# Reading a nanobody interface on a VapC-family toxin

## The starting design and how it sits

The target is a VapC family toxin from a Gemmatimonadota bacterium, the toxin half of a type II toxin-antitoxin system. The binder is a nanobody, a single antibody domain that usually grips its target through three loops, CDR1, CDR2 and CDR3. Everything here, structures and effects on binding alike, is computed from models, and none of it has been tested at the bench.

Target sequence: MNMVIDTSAIIASVMRGPERDALAEAASGHVLIAPGFVRWEVCQALSVMIRQKGIDVVEARRGMEILDNIPLRYVDVDMEQVLSIASRMKGVAADAFLLETAVRYNAPLLTLDRSLGRAAESLGIDVVRMGNQGG

Starting nanobody: QVQLQESGGGLVQAGGSLRLSCAASGSISGKNIMDWDRQAPGKQRELVATISSEGTTDYADSVKGRFTISRDNAKNTVYLQMNSLKPEDTAVYYCNAHIGTGRYLGKYYWGQGTQVTVSS

Backbone model:
């Protein structure tokens, strides 16, 4: 089954974030897909983290190498549908790309971004829930 | 499934050398990255060196030119040759790995650590 993964989930996974094991479990058995710009967005986000001194450049380069080892399928989007979704939703254009991909592939969305998750639910897209945090 | 065991740590004088080894037990197949991290007392863990399954290496600036990471895929072992050691290199050194699998985000494995102490 296909599953759309966004930049927030990718970063947490490849940079050894605390959610990495839960994300790996949630992604198990799925073919991971994302719009092609997501790789560039990951690199941009890592560059910001370097400038803010949250990570070292060697750690960022390792994260990109881990990303390249993951069998992520990058897909094209329908730009007219992206614009249609963007016109109906508050948010940035990047969110509309993820939402269009999820609609096109009838795929659930794996994200740590609560705003994107709410937008996805409003379009009838399943947002992957990671395990119960409180017990 | 995969267990990592470090060895080769110890006490050494400044300017000296040590070679760390990290043996992996269990199955390592497909693309992977193996790392050495270190954590000094009172400091956060930091990435020291990394090596891919294809042999591509990278290093933190603080160790470039002094440390060399290598691997022997037949033995599932990663090495860290540490030369020109300084007191600032004193830390627990951890071996860790990310093993990519065909349908997953991959899985992380960590070793127990080995102490390196560099006296002045």
């Amino acid at each position: 089954m296909n599953m759309v993964i966004d930049t927030s989930a990718i970063i947490a996974s490849v940079m050894r974030g605390p959610e990495r094991d839960a994300l790996a479990e949630a992604a198990s058995g799925h073919v991971l897909i994302a719009p092609g710009f997501v790789r560039w967005e990951v690199c941009q986000a890592l560059s910001v983290m370097i400038r803010q001194k949250g990570i070292d450049v060697v750690e960022a380069r390792r994260g990109m190498e881990i990303l390249d080892n993951i069998p992520l399928r990058y897909v094209d989007v329908d730009m007219e549908q992206v614009l249609s979704i963007a016109s109906r939703m508050k948010g940035v254009a990047a969110d509309a790309f993820l939402l269009e991909t999820a609609v096109r592939y009838n795929a659930p969305l794996l994200t740590l971004d609560r705003s994107l998750g709410r937008a996805a639910e409003s379009l009838g897209i399943d947002v992957v829930r990671m395990g119960n945090q409180g017990g | 499934q995969v267990q990592l065991q470090e060895s080769g740590g110890g006490l050494v004088q400044a300017g000296g050398s040590l070679r760390l080894s990290c043996a992996a037990s269990g199955s390592i197949s497909g693309k992977n990255i193996m790392d050495w991290d270190r954590q000094a007392p009172g400091k956060q863990r930091e990435l020291v060196a990394t090596i891919s399954s294809e042999g591509t290496t990278d290093y933190a600036d603080s160790v470039k030119g002094r440390f060399t990471i290598s691997r022997d895929n037949a033995k599932n072992t990663v090495y860290l040759q540490m030369n020109s050691l300084k007191p600032e290199d004193t830390a627990v050194y951890y071996c860790n790995a990310h093993i990519g699998t065909g349908r997953y985000l991959g899985k992380y494995y960590w070793g127990q650590g080995t102490q390196v102490t560099v006296s002045s």

Residues are numbered sequentially along each chain shown, not by an antibody scheme.

In the modelled complex, CDR3 does much of the work. The binder's Leu105 sits in a greasy pocket formed by the target's Ile5, Leu23, Ala24, Ala27, Leu32 and Ile70. Nearby, the binder's Tyr108 lies against the target's Arg16, Arg20 and Ile66 and hydrogen-bonds to the backbone of Ser13.

Around this core the interface is strongly charged. The binder's Asp35 pairs with the target's Arg62, Asp37 with Arg16, and Asp58 with Arg61. One mismatch stands out: the binder's Lys64 lies close to Arg61, positive near positive.

## The outer loops, CDR1 and CDR2

What happens when two polar residues at the rim are simplified? The first variant carries K31I in CDR1 and T56G in CDR2. Lys31 rests against the target's Asn69, while Thr56 only grazes Glu65.

The variant underperforms the working design by a wide margin in silico. The model no longer settles on a reliable placement, so there are no new contacts to read. Isoleucine cannot offer lysine's charge or polarity, which may matter at this rim, but the two replacements came together and the blame cannot be divided.

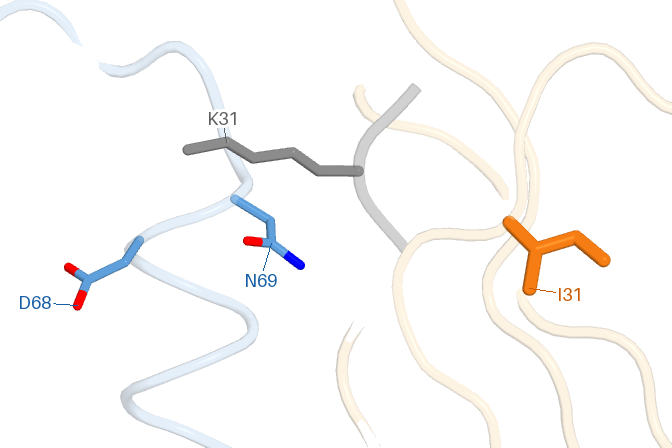
Close-up of K31I laid onto the earlier design's pose, with the old side chain in gray, the new one in orange, and the target's Asp68 and Asn69 in blue. Each close-up shows one of several predicted models, with close polar atoms joined by dashes; the text goes by what most predictions agree on, which may be fewer bonds.

Could a positive charge help beside the target's Glu65? The next variant tries S52R in CDR2 along with Y104H in CDR3. Ser52 hydrogen-bonds to Glu65, and Tyr104 packs against the target's Ser28.

In silico, this pair falls far short of the working design, again without a dependable pose. Opposite charges should attract, so simple electrostatics does not explain the result, and nothing here shows which replacement is responsible.

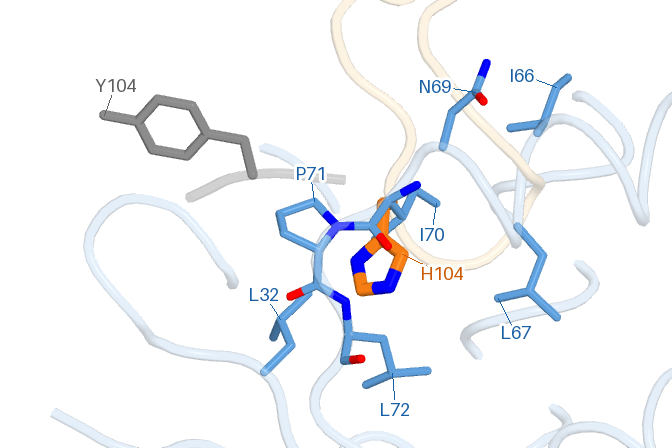
Close-up of Y104H laid onto the earlier design's pose, with the target's Leu32, Ile66, Leu67, Asn69, Ile70, Pro71 and Leu72.

How much does one charged pair matter? D58V tests this alone. Asp58, in CDR2, forms a salt bridge with the target's Arg61 and also packs on Val58, a target residue that happens to share its number.

The variant underperforms heavily in silico, and its placement becomes unreliable. Valine might suit the target's Val58, but it has no charge to offer Arg61, and that loss is the likeliest reason.

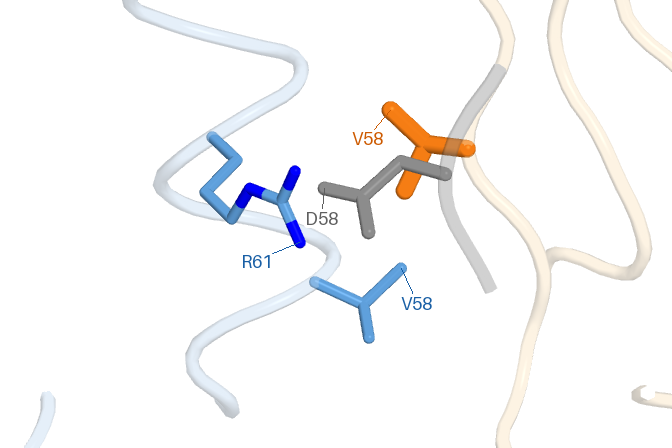
Close-up of D58V, with the target's Val58 and Arg61.

## CDR3 beside the arginines

Now consider Tyr108, the large aromatic residue that packs on the target's Arg16, Arg20 and Ile66 and bonds to the backbone of Ser13. Can the smaller, polar side chain of Y108N take its place?

It underperforms the working design in silico, though less severely than the variants so far. Asn108 keeps only the packing on Arg20. Elsewhere, the binder's Asn96 gains a hydrogen bond to the target's Arg62, while the binder's Glu54 comes near Glu65, negative beside negative. The smaller side chain probably gives up more contact than the new bond returns.

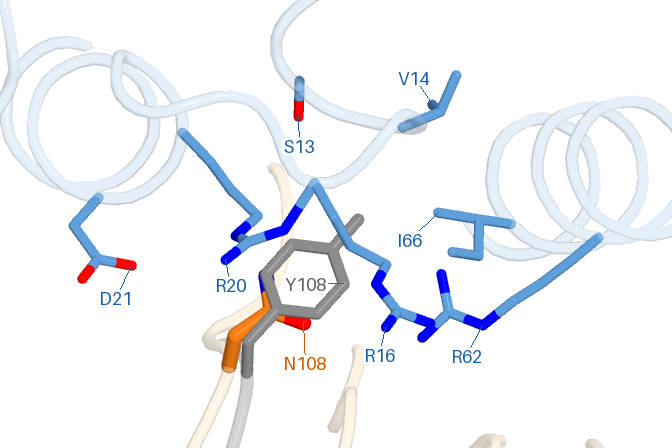
Close-up of Y108N, with the target's Ser13, Val14, Arg16, Arg20, Asp21, Arg62 and Ile66.

What if position 108 carries a negative charge instead? The next variant combines Y108E with G100I, also in CDR3. Tyr108 has the contacts just described, and Gly100 has no steady contact with the target.

This variant outperforms the working design in silico and replaces it. Glu108 forms salt bridges with the target's Arg16 and Arg62 and packs on Arg20, while Ile100 packs on Asn69 and Ile70. A negative side chain among arginines and a greasy one beside an isoleucine both make chemical sense, but the gain belongs to the pair.

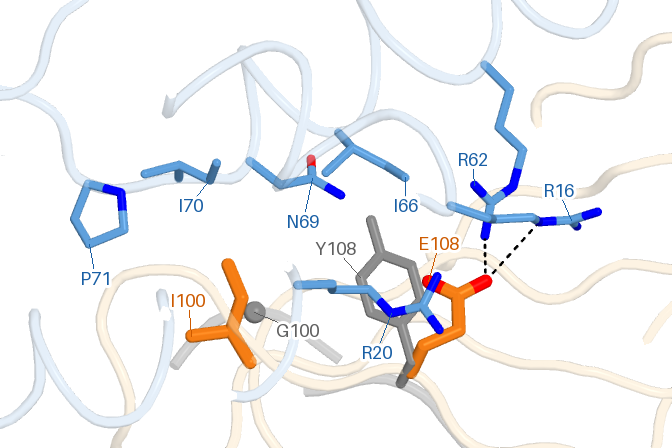
Close-up of Y108E and G100I, with the target's Arg16, Arg20, Arg62, Ile66, Asn69, Ile70 and Pro71.

## CDR1 and the base of CDR3

Does a large aromatic side chain help where the binder touches nothing? S29Y places one in CDR1, at a position with no steady target contact.

In silico, the variant performs about level with the working design, which stays as it is. Tyr29 finds no steady contact either, so the replacement has little visible means of changing the interface.

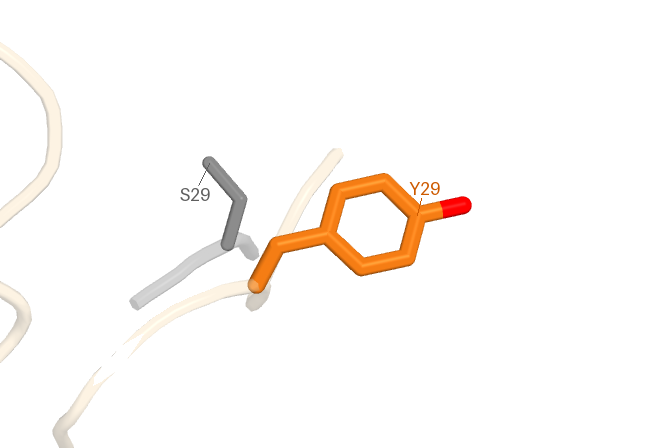
Close-up of S29Y, where no target residue lies close enough to be drawn.

Gly106, next to the buried Leu105, only brushes the target's Ala24. Is there room for the long side chain of G106M?

The variant underperforms by a wide margin in silico, and no trustworthy pose emerges. The likely problem is size: glycine has no side chain, and methionine adds a long one in a closely packed part of the loop.

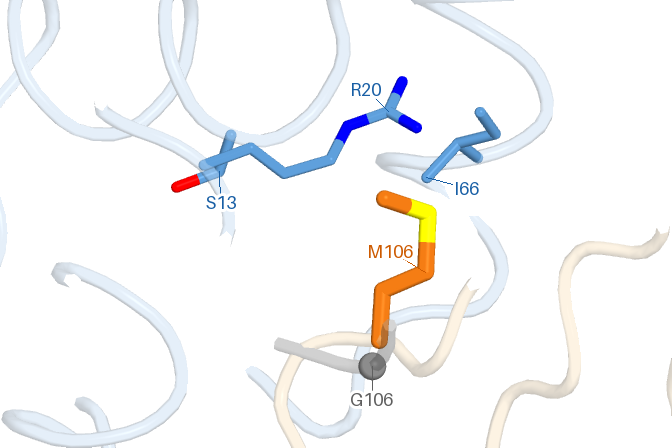
Close-up of G106M, with the target's Ser13, Arg20 and Ile66.

Ile33, in CDR1, packs on the target's Glu65 and Ile66. With arginines not far away, would the negative charge of I33E be welcome?

It is not: in silico the variant is far behind the working design, and its position on the target is left uncertain. Glutamate trades a greasy surface for a negative charge beside the target's own Glu65, so lost packing and repulsion are both plausible causes.

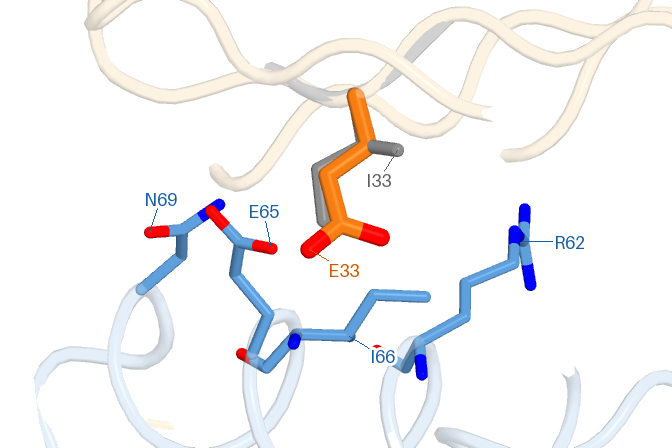
Close-up of I33E laid onto the earlier design's pose, with the target's Arg62, Glu65, Ile66 and Asn69.

## The greasy pocket

What does the pocket around Leu105 accept? One variant joins L105K to Y104F. Leu105 still packs on the target's Ile5, Leu23, Ala24, Ala27, Leu32 and Ile70, while Tyr104 now makes only light contact with Ala27, Gly29, Ile70 and Pro71.

The variant underperforms severely in silico, and the whole pose shifts. Phe104 moves into the pocket, touching all six of those residues plus Ser13, while Lys105 keeps contact with Ala24 and forms a salt bridge with the target's Asp21. The binder's Lys31 gains a hydrogen bond to Asn69, and the backbone of its Asp61 bonds to the target's Asp56, although those two negative charges also sit close together. Asn96 loses its bond to Arg16. A charged lysine probably suits the pocket poorly, but the paired replacement clouds the verdict.

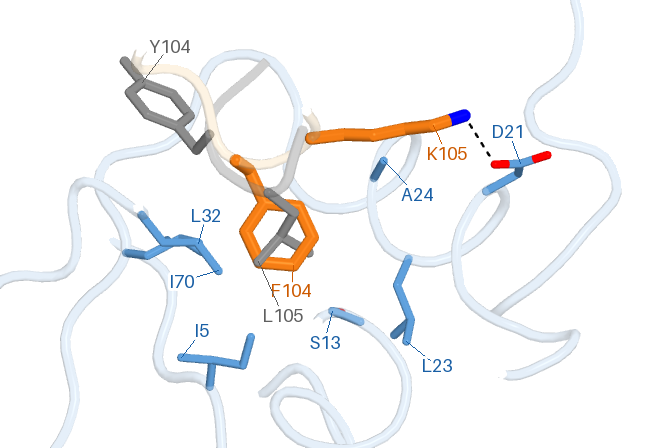
Close-up of Y104F and L105K, with the target's Ile5, Ser13, Asp21, Leu23, Ala24, Leu32 and Ile70.

Might an aromatic ring fill the pocket instead? L105Y is tried together with D35Q in CDR1. Leu105 has the same six pocket contacts, and Asp35 now forms salt bridges with both Arg16 and Arg62 of the target, packing on Arg62 as well.

Once more the variant is far weaker than the working design in silico, with no firm pose. Glutamine lacks aspartate's charge and tyrosine is bulkier than leucine; either change could hurt, and this variant cannot separate them.

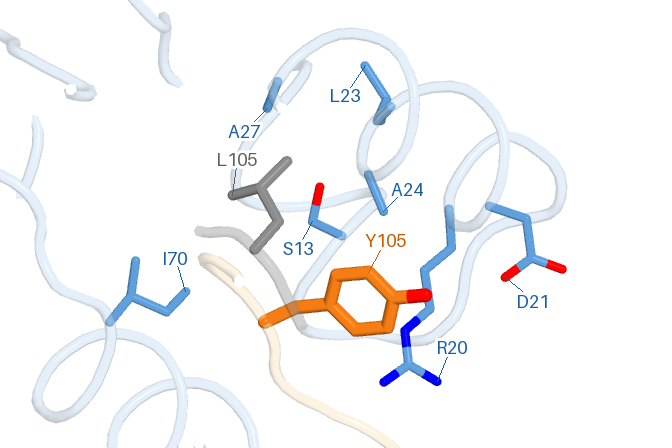
Close-up of L105Y, with the target's Ser13, Arg20, Asp21, Leu23, Ala24, Ala27 and Ile70.

## Back to the arginines

If negative charges suit the target's arginines, is one more better still? N96E tests the idea in CDR3, where Asn96 hydrogen-bonds to Arg16.

The variant underperforms the working design in silico, even though Glu96 forms salt bridges with both Arg16 and Arg62. The contacts alone do not explain this. One possibility is crowding, since Asp35, Asp37 and Glu108 already bring negative charge to the same arginines.

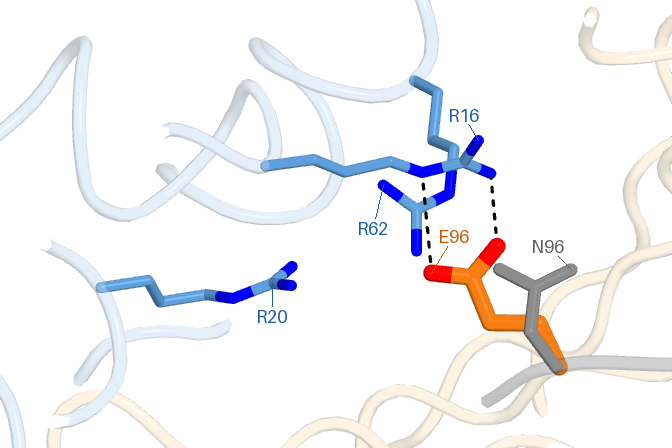
Close-up of N96E, with the target's Arg16, Arg20 and Arg62.

Does position 108 need its charge at all? A variant with E108I and R103K asks. Glu108 bridges to the target's Arg16 and Arg62 and packs on Arg20; Arg103 has no steady contact.

In silico, the result is about even, so the working design keeps Glu108 and Arg103. Ile108 packs on Arg16 and Arg20, Lys103 touches nothing steadily, and Leu105 loses its contact with Ile5. Packing may make up for the missing charge, although R103K could also contribute.

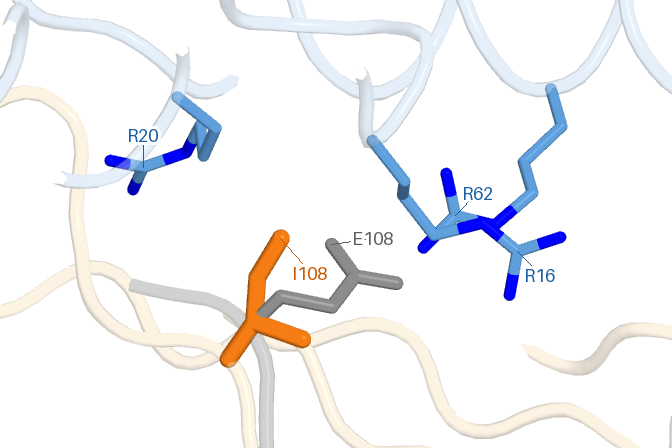
Close-up of E108I, with the target's Arg16, Arg20 and Arg62.

## The tip of CDR3

Tyr104 sits beside the pocket, lightly touching the target's Ala27, Gly29, Ile70 and Pro71. What does the compact, rigid proline of Y104P do there?

The variant outperforms the working design in silico and is carried forward. Pro104 packs on Ala27, Leu32 and Pro71, a firmer set of contacts than the tyrosine had. A small nonpolar residue plausibly suits this nonpolar patch.

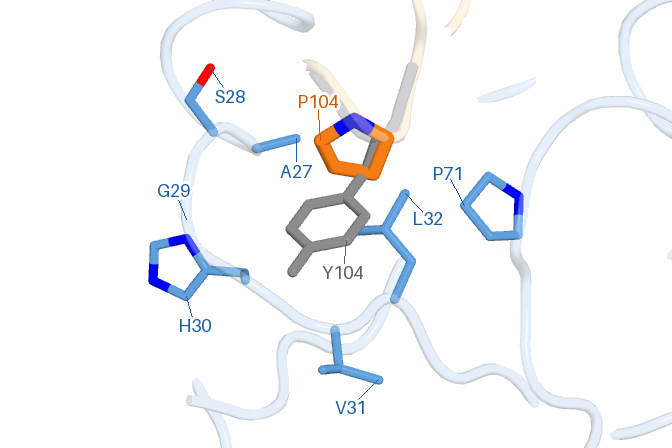
Close-up of Y104P, with the target's Ala27, Ser28, Gly29, His30, Val31, Leu32 and Pro71.

With proline alongside, Leu105 touches Ser13 as well as the six pocket residues. Would the larger surface of L105W hold on better?

In silico it underperforms the working design. Trp105 still packs on Ile5, Ser13, Ala24, Leu32 and Ile70, adds Arg20, and bonds to Arg20 through its own backbone. The binder's His98 also gains hydrogen bonds to Arg20 and Arg62. Yet Ile33 loses Ile66, Asn96 loses Arg16, and Ile100 loses Ile70. Tryptophan's bulk probably disturbs these neighboring contacts.

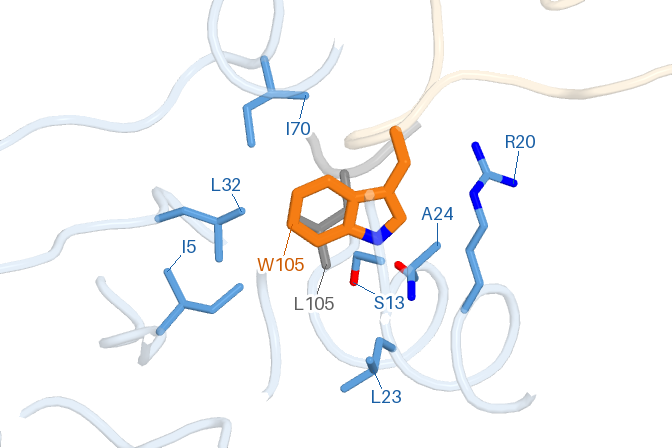
Close-up of L105W, with the target's Ile5, Ser13, Arg20, Leu23, Ala24, Leu32 and Ile70.

What about going smaller? L105V trims the pocket residue and comes with D35G. Leu105 has the seven contacts just described, and Asp35 still pairs with the target's Arg16 and Arg62.

The variant underperforms by a wide margin in silico, and the model cannot place it with confidence. Valine fills less space and glycine removes a charge, so both are suspects and neither is singled out.

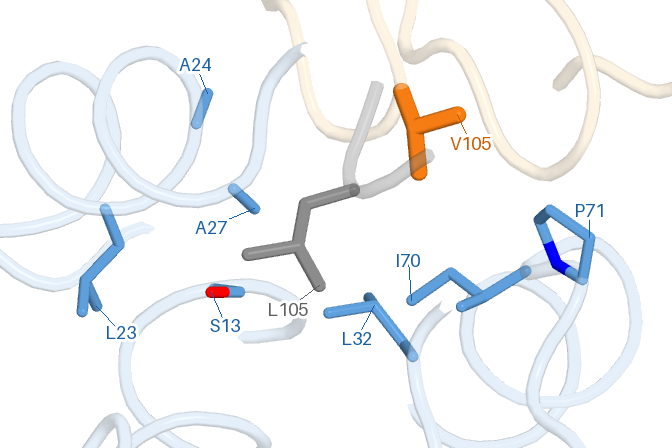
Close-up of L105V laid onto the earlier design's pose, with the target's Ser13, Leu23, Ala24, Ala27, Leu32, Ile70 and Pro71.

Arg103 reaches toward the target but barely meets Ser28. Can the shorter, uncharged side chain of R103N do more?

It does, in the model: the variant outperforms the working design in silico and takes its place. Asn103 packs on the target's Ala24 and hydrogen-bonds to its backbone. A shorter polar side chain seems better suited to this spot than a long charged one.

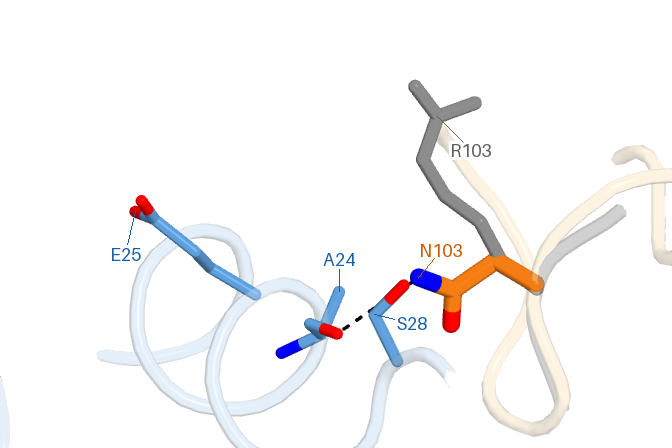
Close-up of R103N, with the target's Ala24, Glu25 and Ser28.

## The finished interface

The last working design is the best overall. It carries G100I, R103N, Y104P and Y108E, and is predicted to outperform the starting nanobody by a wide margin.

Final nanobody: QVQLQESGGGLVQAGGSLRLSCAASGSISGKNIMDWDRQAPGKQRELVATISSEGTTDYADSVKGRFTISRDNAKNTVYLQMNSLKPEDTAVYYCNAHIITGNPLGKEYWGQGTQVTVSS

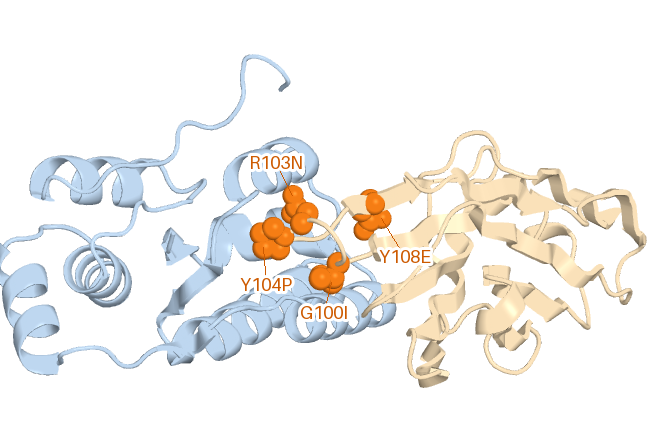
The whole final complex, with the target in pale blue, the binder in pale orange, and the side chains that differ from the start as orange spheres.

## What this target wants from a binder

The predictions favor a greasy center ringed by well-placed charge. At the center, position 105 favors leucine. Tryptophan alone does worse, while lysine, tyrosine and valine fail only in company with other replacements, so the case against those three is less certain. Beside it, proline at 104 and asparagine at 103 are favored, and glycine at 106 appears to need to stay small.

Around the target's Arg16 and Arg62, negative charge helps up to a point. Asp35 looks valuable, though it was only ever changed together with Leu105. Glutamate at 108 is a good choice, but isoleucine nearly equals it in a paired variant, so charge is not the only solution there. Asparagine at 96 is preferred to a further glutamate. Farther out, Asp58 should stay to meet Arg61.

Near the target's Glu65 and Ile66, position 33 favors a greasy side chain and should not be made negative. Isoleucine at 100 is promising beside Ile70, though its gain is shared with Y108E. Lys31 and Ser52 are best left alone for now, since their replacements failed only in pairs, and position 29 offers little leverage. The broad lesson is to match each side chain to its immediate surroundings, and not to assume that more bulk, more charge or more contacts will make a better binder.